Side-chain changes in a nanobody designed against a bacterial DUF6504 domain-containing protein

Sequence of the target, a DUF6504 domain-containing protein: MITEIDEPIKVGAVFGADCIGGKKIKPVWFAWKGRQYRIKEVTYTWTNKEGRAVIYYFSVTDSQNLYEIAYNTETMVWRLMAVEVEG

Sequence of the starting nanobody, numbered sequentially rather than by an antibody scheme: QVQLQESGGGLVQPGGSLRLSCAASGFDFNIVIMSWVRQAPGEGREWVSRIINVLGRPYYADSVKGRFTIARDNVKNTLYLLMDSLKSDDTAVYYCARSKGLGAAKDGGDYWGQGTQVTVSS

Backbone model:
């Protein structure tokens, strides 16, 4: 079941030259509603523009669920866009 | 280039069975979300089934649950839809779709094949 969330979240990320998908940012965990989620794998990355803002999208899994998170490179805010859980 | 090629549609009697196939190329099949979406004449597109390939977890619309089975072959990069106990309201063009993320998967996908016609009539 896909649930749209669209809420700001805290993300732990690694920055560097060779992170993932040609980006210099790789998320490794996020926190949402008092719980921390360890990212086991970034399965896909892509980029969109919203106005002038470049937004990095990541499909990530903790091996139990799939999550879509987004990073706004202008505001430096991460958002949890959606989750897919076993229903 | 991303390509999805559906096959296996046809004309069947109510209660019959079909197996649809979708050959995929031009992307990493193992890490995407794959879906079957159908469109009956004069209707909008209806999501039928989805599999999250990295998790191996299938999902079904209530209208097909218990009758349809989604499956994949990660070696052949092929998605399947096994349809049993077909009814006249299953008549539609069936599309294979790929999604990079959940936003696109909710609407069926960010890339779609050409579709294969399934007709269930007595």
């Amino acid at each position: 079941m896909i649930t749209e969330i669209d809420e700001p979240i805290k993300v732990g990320a690694v920055f560097g030259a060779d992170c993932i998908g040609g980006k210099k940012i790789k998320p490794v965990w996020f926190a949402w509603k008092g719980r921390q989620y360890r990212i086991k794998e970034v399965t896909y990355t892509w980029t969109n523009k919203e106005g002038r803002a470049v937004i990095y999208y990541f499909s990530v899994t903790d091996s139990q669920n799939l999550y879509e998170i987004a990073y706004n490179t202008e505001t430096m805010v991460w958002r949890l866009m959606a989750v897919e859980v076993e229903g | 280039q991303v390509q999805l090629q559906e096959s296996g549609g046809g004309l069947v009697q109510p209660g019959g069975s079909l197996r649809l196939s979708c050959a995929a190329s031009g992307f990493d099949f193992n890490i995407v979300i794959m879906s079957w979406v159908r469109q009956a004449p004069g209707e909008g597109r209806e999501w039928v089934s989805r599999i999250i390939n990295v998790l191996g977890r299938p999902y079904y619309a209530d209208s097909v649950k218990g009758r349809f089975t989604i499956a994949r072959d990660n070696v052949k990069n092929t998605l399947y839809l096994l349809m049993d106990s077909l009814k006249s309201d299953d008549t539609a063009v069936y599309y294979c779709a790929r999604s990079k993320g959940l936003g696109a998967a909710k609407d069926g996908g960010d890339y779609w094949g050409q579709g294969t016609q399934v007709t269930v009539s007595s």

All structures here are computed, so every effect on binding is a prediction and not a measurement.

1. The first candidate combines I33E in CDR1 with L55F in CDR2, and predicted binding is reduced. In the starting design, Ile33 rests against target Leu66, and Leu55 against target Ser63 and Asn65. The candidate cannot be placed reliably on the target, so its contacts are unknown. A charge beside a leucine or an oversized ring could be responsible. The starting design remains the current lead.

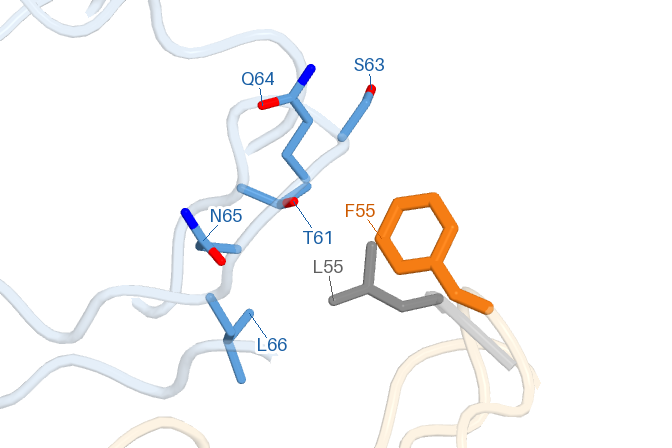
L55F laid onto the earlier pose near target Ser63, Asn65 and Leu66, with the old side chain gray, the new one orange and target residues blue. Each close-up shows one of several predicted models, with close polar atoms joined by dashes; some don't hold up in repeat predictions, and the text doesn't count them.

2. Together, R57W in CDR2 and L102S in CDR3 are predicted to diminish binding greatly. Arg57 forms salt bridges with target Glu84 and Glu86 and hydrogen-bonds to the Gln64 backbone. Leu102 nestles among target Ile2, Leu66 to Glu68, and Ala82 to Glu84. No dependable pose emerges for the candidate, which gives up both a complementary charge and a hydrophobic side chain; either loss could matter.

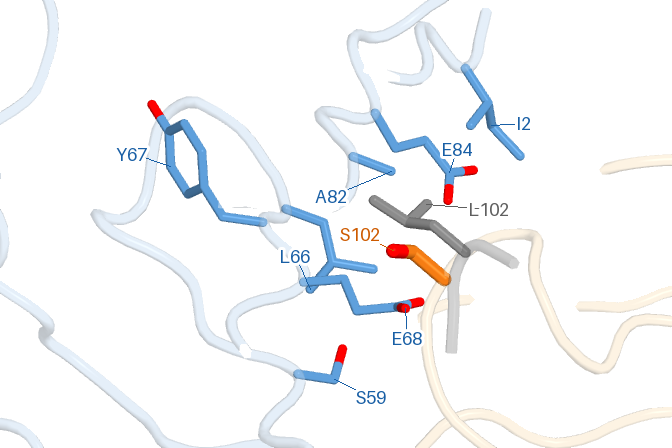
L102S among target Ile2, Leu66, Tyr67, Glu68, Ala82 and Glu84.

3. With L55K alone, predicted binding is reduced. A flexible, charged side chain replaces the leucine lying against Ser63 and Asn65 of a target loop. The resulting pose is too uncertain to interpret, though the outcome suggests that this loop prefers a compact, nonpolar neighbor.

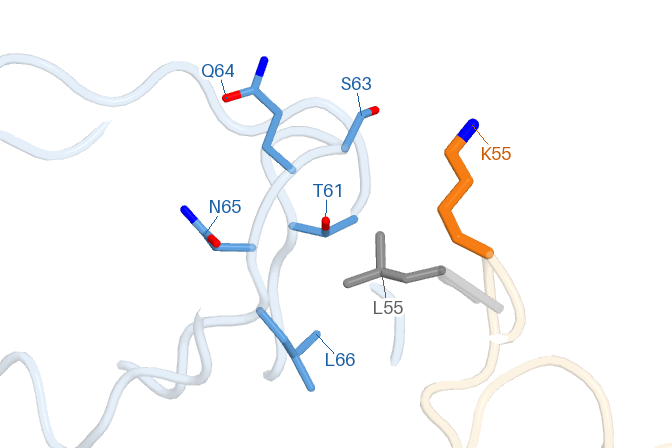
L55K superimposed on the earlier pose, beside target Thr61 and Ser63 to Leu66.

4. Pairing V32L in CDR1 with D107N in CDR3 is predicted to boost binding. Leu32 meets target Tyr44 as valine did, while Asn107 grazes target Glu4, where aspartate had no stable contact. Binder Lys106 trades its salt bridge with Glu4 for a hydrogen bond to the target Ile2 backbone. Binder Ile33 and Leu55 lose touch with target Leu66 and Ser63, respectively. Better coverage of the tyrosine or less negative charge near Glu4 may explain the gain. Both changes enter the current lead.

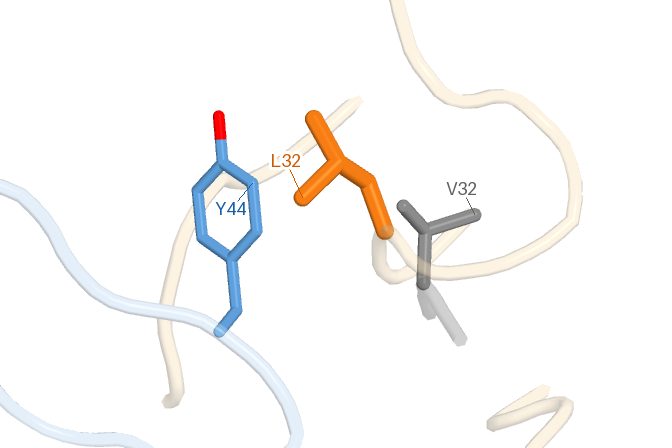
V32L next to target Tyr44.

5. The CDR2 change R50N sharply reduces predicted binding. Arg50 lies against target Ile2 in the current lead, whereas the candidate has no trustworthy pose. Asparagine is much shorter and uncharged, so this position probably needs reach, positive charge or both.

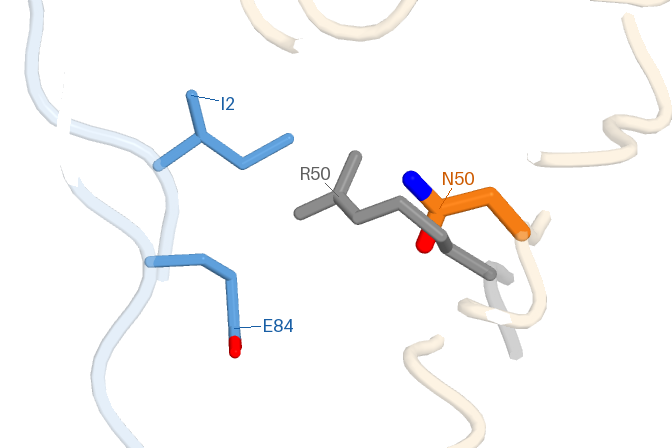
R50N with target Ile2 and Glu84.

6. When N30G in CDR1 accompanies G103L in CDR3, predicted binding is improved. Gly103 offers only a backbone hydrogen bond to target Glu68; leucine keeps it and adds packing against target Glu4, Glu68, Met81 and Ala82, as binder Lys106 leaves Glu4. Position 30 has no lasting contact in either form. The newly covered surface is the likelier source of the gain, although the changes are not tested separately. This candidate becomes the current lead.

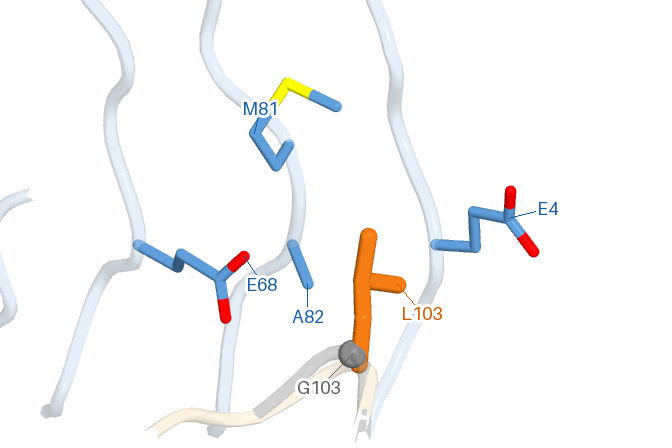
G103L alongside target Glu4, Glu68, Met81 and Ala82.

7. L102Y, in CDR3, is predicted to diminish binding severely. Tyrosine retains most of leucine's neighbors and the backbone bond to target Glu68, and adds a hydrogen bond to the target Leu66 backbone, while binder Ile52 gains contact with Leu66. However, packing against Glu68 disappears, as does the bond from binder Lys106 to target Ile2. The site appears to select for leucine's shape, and an extra hydrogen bond need not repay a poorer fit.

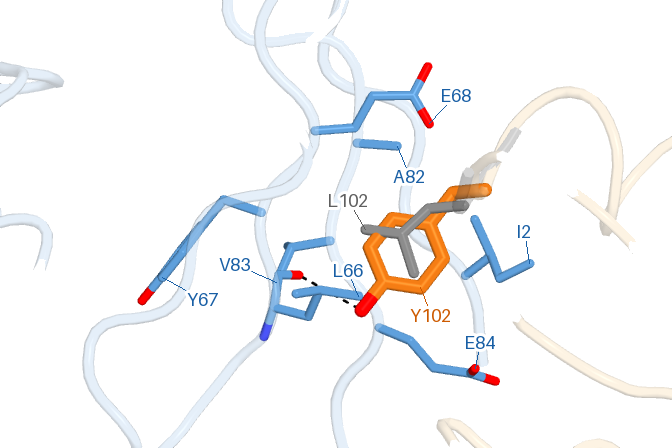
L102Y amid target Ile2, Leu66 to Glu68, and Ala82 to Glu84.

8. R50K in CDR2 and K100I in CDR3 leave predicted binding essentially unchanged. Lys50 still touches target Ile2, Ile100 still meets target Tyr44 and Trp46, and binder Asp28 picks up a contact with Tyr44. Lysine plausibly preserves the length and charge that asparagine lacked at 50, while the aromatic rings near 100 may mainly need hydrocarbon to rest on. Neither change is kept.

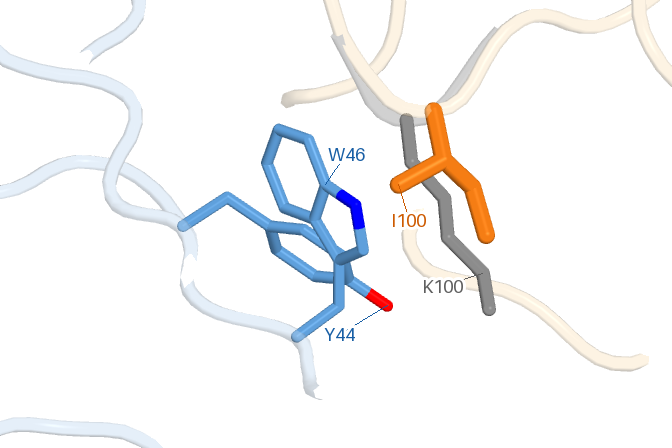
K100I beside target Tyr44 and Trp46.

9. For I31N in CDR1 with L102H in CDR3, predicted binding is greatly reduced. Ile31 sits against target Thr43 and Tyr44, which asparagine only brushes. His102, like tyrosine, keeps the backbone bond to target Glu68 but no longer packs against that residue. Binder Arg57 loses its salt bridge to target Glu84, and Lys106 exchanges its bond to target Ile2 for a salt bridge with Glu4. A polar ring at 102 is a plausible cause, though not an isolated one.

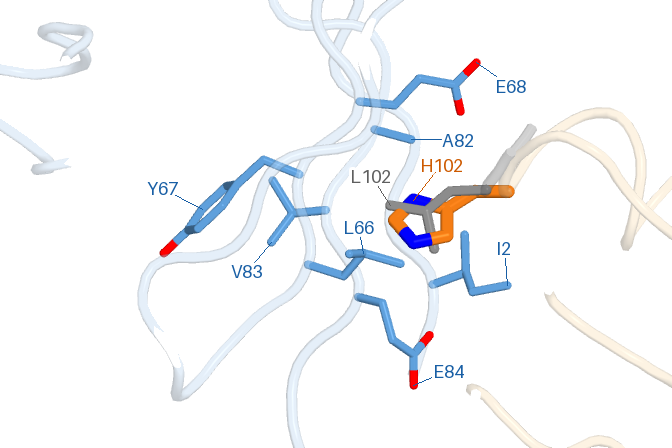
L102H with target Ile2, Leu66 to Glu68, and Ala82 to Glu84.

10. Introducing K100P into CDR3 lowers predicted binding. Proline maintains lysine's contacts with target Tyr44 and Trp46 and gains a backbone hydrogen bond to target Ser59, so the contacts do not explain the loss. Its ring may constrain the loop unfavorably.

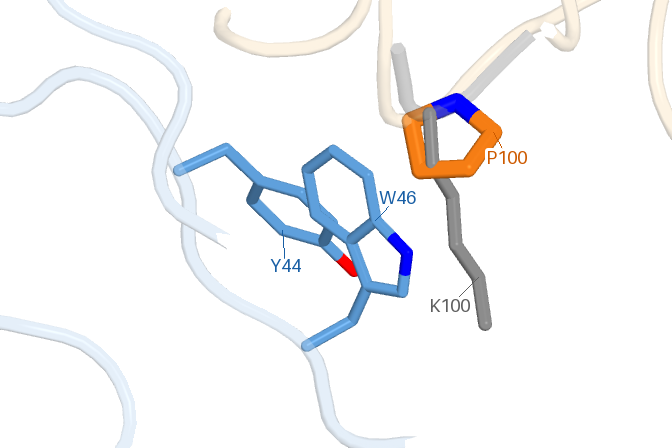
K100P near target Tyr44 and Trp46.

11. The CDR3 changes G101F and K106N are predicted to diminish binding strongly. Gly101 lies just within reach of target Trp46, Ser59 and Glu68, and Lys106 both touches target Ile2 and bonds to its backbone. The candidate's placement is unresolved. There may be no room for a ring at 101, or asparagine may be too short to stand in for lysine.

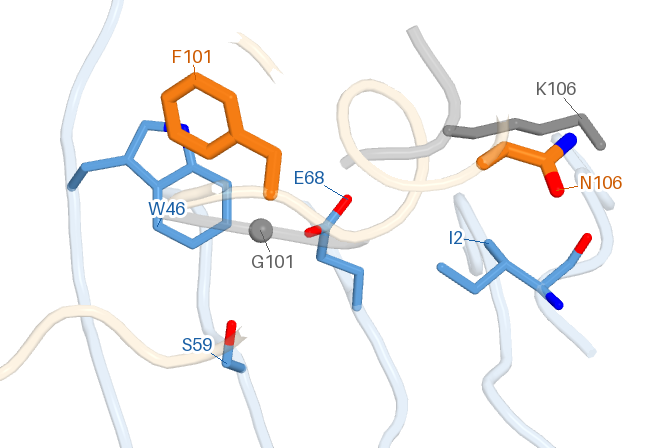
G101F and K106N with target Ile2, Trp46, Ser59 and Glu68.

12. With the reversion L32V and the change L102R, predicted binding falls steeply. Val32 loses contact with target Tyr44. Arg102 abandons the leucine's site and its backbone bond to target Glu68, lying against target Trp46 instead. Binder Leu103 shifts from target Glu4 toward Leu66 and Tyr67, while binder Arg50 and Lys100 release target Ile2 and Trp46, respectively. The loop seems to rearrange to avoid burying a charge.

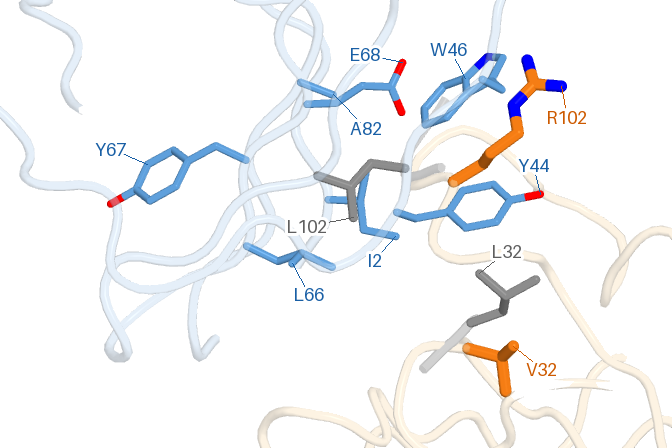
L102R and L32V with target Ile2, Tyr44, Trp46, Leu66 to Glu68, and Ala82.

13. L55G, in CDR2, reduces predicted binding. Leucine's contact with target Asn65 vanishes with the side chain. Target Glu84 loses its contacts with binder Ile52 and Arg57 and pairs with Arg50, and binder Ile31 leaves target Thr43. Leucine may help seat CDR2 against the target loop.

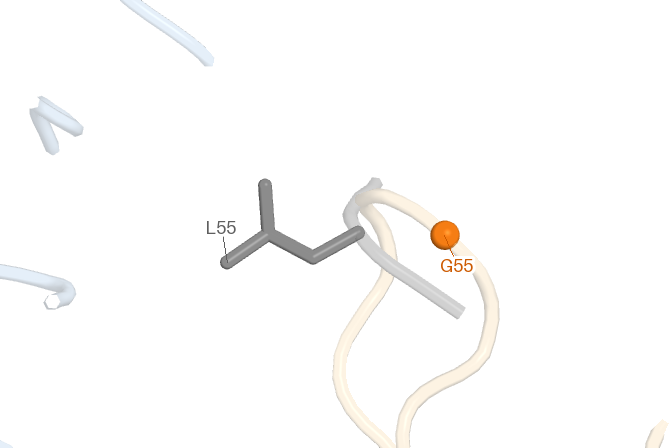
L55G with the old binder laid onto the new pose and no target residue near enough to draw.

14. P58I, also in CDR2, improves predicted binding. Neither proline nor isoleucine makes a persistent target contact, but nearby binder Leu55 now reaches target Leu66 as well as Asn65. The benefit is presumably indirect: removing proline's backbone restriction may let CDR2 settle more closely. The change joins the current lead.

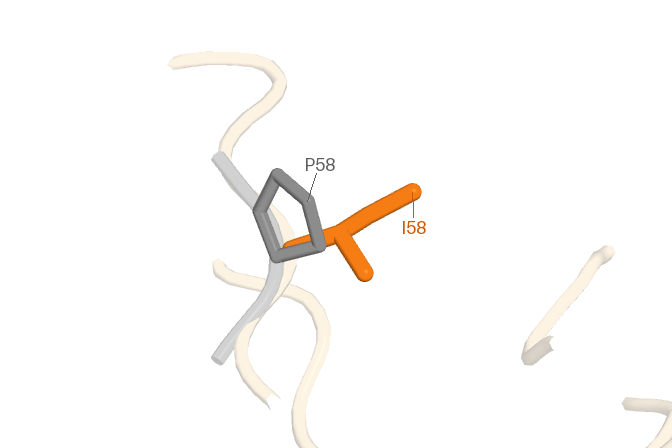
P58I, with no target residue near enough to draw.

15. Combining I33E with L55G is predicted to diminish binding greatly. Ile33 has no stable target contact in the current lead, but glutamate brings a negative charge close to target Glu84. Gly55 gives up target Asn65 and Leu66. Glu84 again exchanges binder Ile52 and Arg57 for Arg50, and binder Tyr59 loses its hydrogen bond to the target Met1 backbone. Repulsion probably compounds the lost packing.

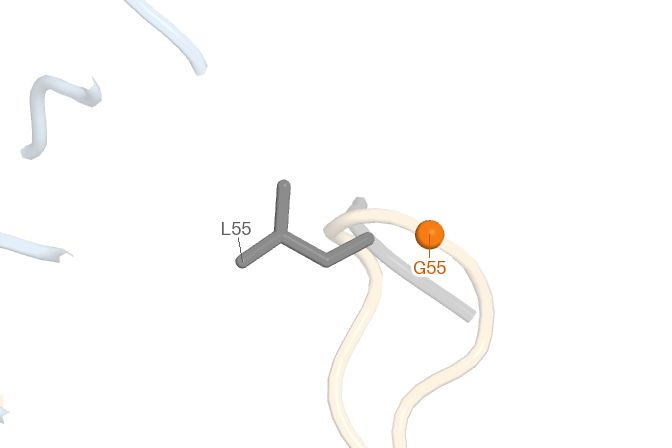
L55G in this paired candidate, with the old binder laid onto the new pose and no target residue within drawing range.

16. When L55G is made alone in the current lead, now carrying Ile58, predicted binding is reduced. The contacts with target Asn65 and Leu66 are lost, and new packing of binder Arg57 against target Glu84 apparently does not compensate. The loss is milder than in candidate 15, which implies that Glu33 carries a cost of its own there.

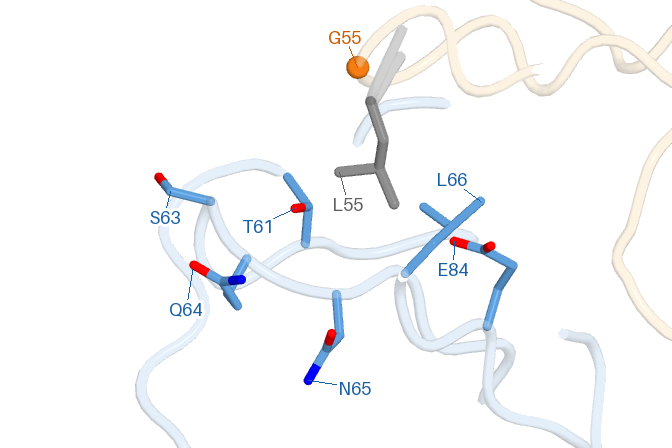
L55G near target Thr61, Ser63 to Leu66, and Glu84.

17. A candidate bearing L55D and K100L shows a large reduction in predicted binding. Asp55 replaces packing against target Asn65 and Leu66 with a like charge near target Glu84. Leu100 holds target Trp46 but not Tyr44, and binder Lys106 regains contact with target Glu4. Charge repulsion would echo the result with Glu33, but the lost aromatic contact may also contribute.

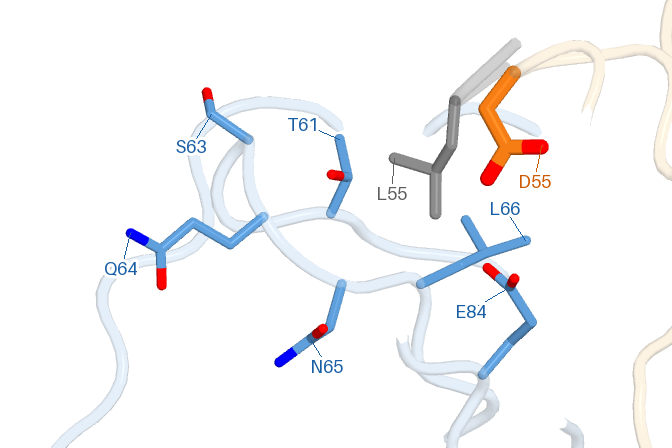
L55D near target Thr61, Ser63 to Leu66, and Glu84.

18. With I31N in CDR1 and L103I in CDR3, predicted binding is about the same. Position 31 trades target Tyr44 for contact with Thr43 and a hydrogen bond to its backbone. Ile103 preserves leucine's contacts with target Glu4, Met81 and Ala82 and the backbone bond to Glu68, which it also packs against. The tolerance of Asn31 here points toward His102 as the main liability in candidate 9. The current lead stays as it is.

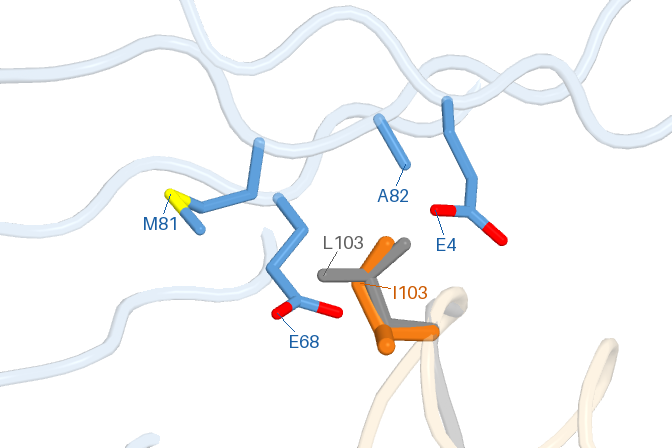
L103I alongside target Glu4, Glu68, Met81 and Ala82.

19. R57K in CDR2 and G101Q in CDR3 are together predicted to diminish binding sharply. Lys57 reproduces arginine's contacts with target Gln64, Glu84 and Glu86 and adds a hydrogen bond to Asn65. Gln101 presses against target Trp46, which glycine only skims. Binder Ile31 and Leu32 both lose target Tyr44, and Tyr59 loses its bond to target Met1. A side chain at 101 may wedge the surfaces apart, consistent with candidate 11, although neither candidate isolates it.

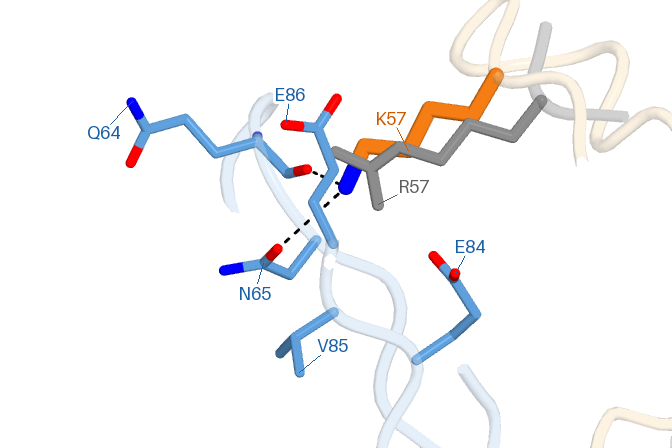
R57K with target Gln64, Asn65 and Glu84 to Glu86.

The best design overall is candidate 14, which carries N30G, V32L, P58I, G103L and D107N. Its predicted binding is greatly improved over the start, and its interface is modeled with confidence.

Its sequence is: QVQLQESGGGLVQPGGSLRLSCAASGFDFGILIMSWVRQAPGEGREWVSRIINVLGRIYYADSVKGRFTIARDNVKNTLYLLMDSLKSDDTAVYYCARSKGLLAAKNGGDYWGQGTQVTVSS

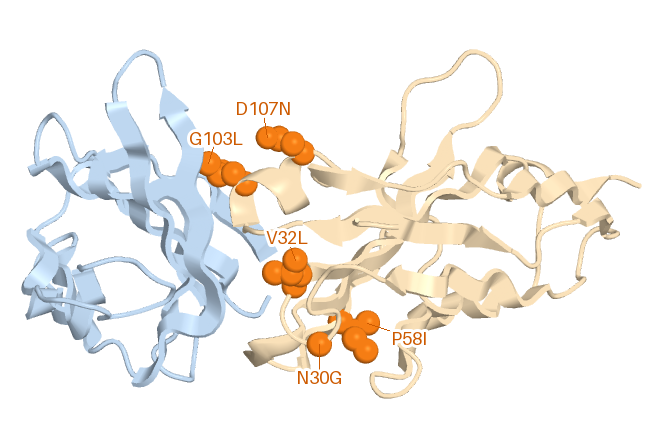
The whole final complex, with the target pale blue, the binder pale orange and the side chains that differ from the start as orange spheres.

Against this target, the predictions favor a CDR3 that lays aliphatic side chains on the strands and hydrogen-bonds through its backbone to target Glu68. Binder Leu102 appears central, since every candidate replacing it, whether with serine, tyrosine, histidine or arginine, fares far worse. Leucine or isoleucine suits position 103, over target Met81 and Ala82. The aromatic patch of target Tyr44 and Trp46 is covered by binder Ile31, Leu32 and Lys100, with some latitude at 31 and 100, while Lys106 holds the target Ile2 backbone.

In CDR2, the predictions favor a long, positive side chain at 50 against target Ile2, leucine at 55 against target Asn65 and Leu66, and isoleucine over proline at 58. Binder Arg57 and Tyr59 supply a complementary charge and a hydrogen bond for target Glu84. The predictions argue against acidic residues near that glutamate, at binder position 33 and probably 55, as well as glycine or lysine at 55, proline at 100 and, more tentatively, any bulky replacement for Gly101.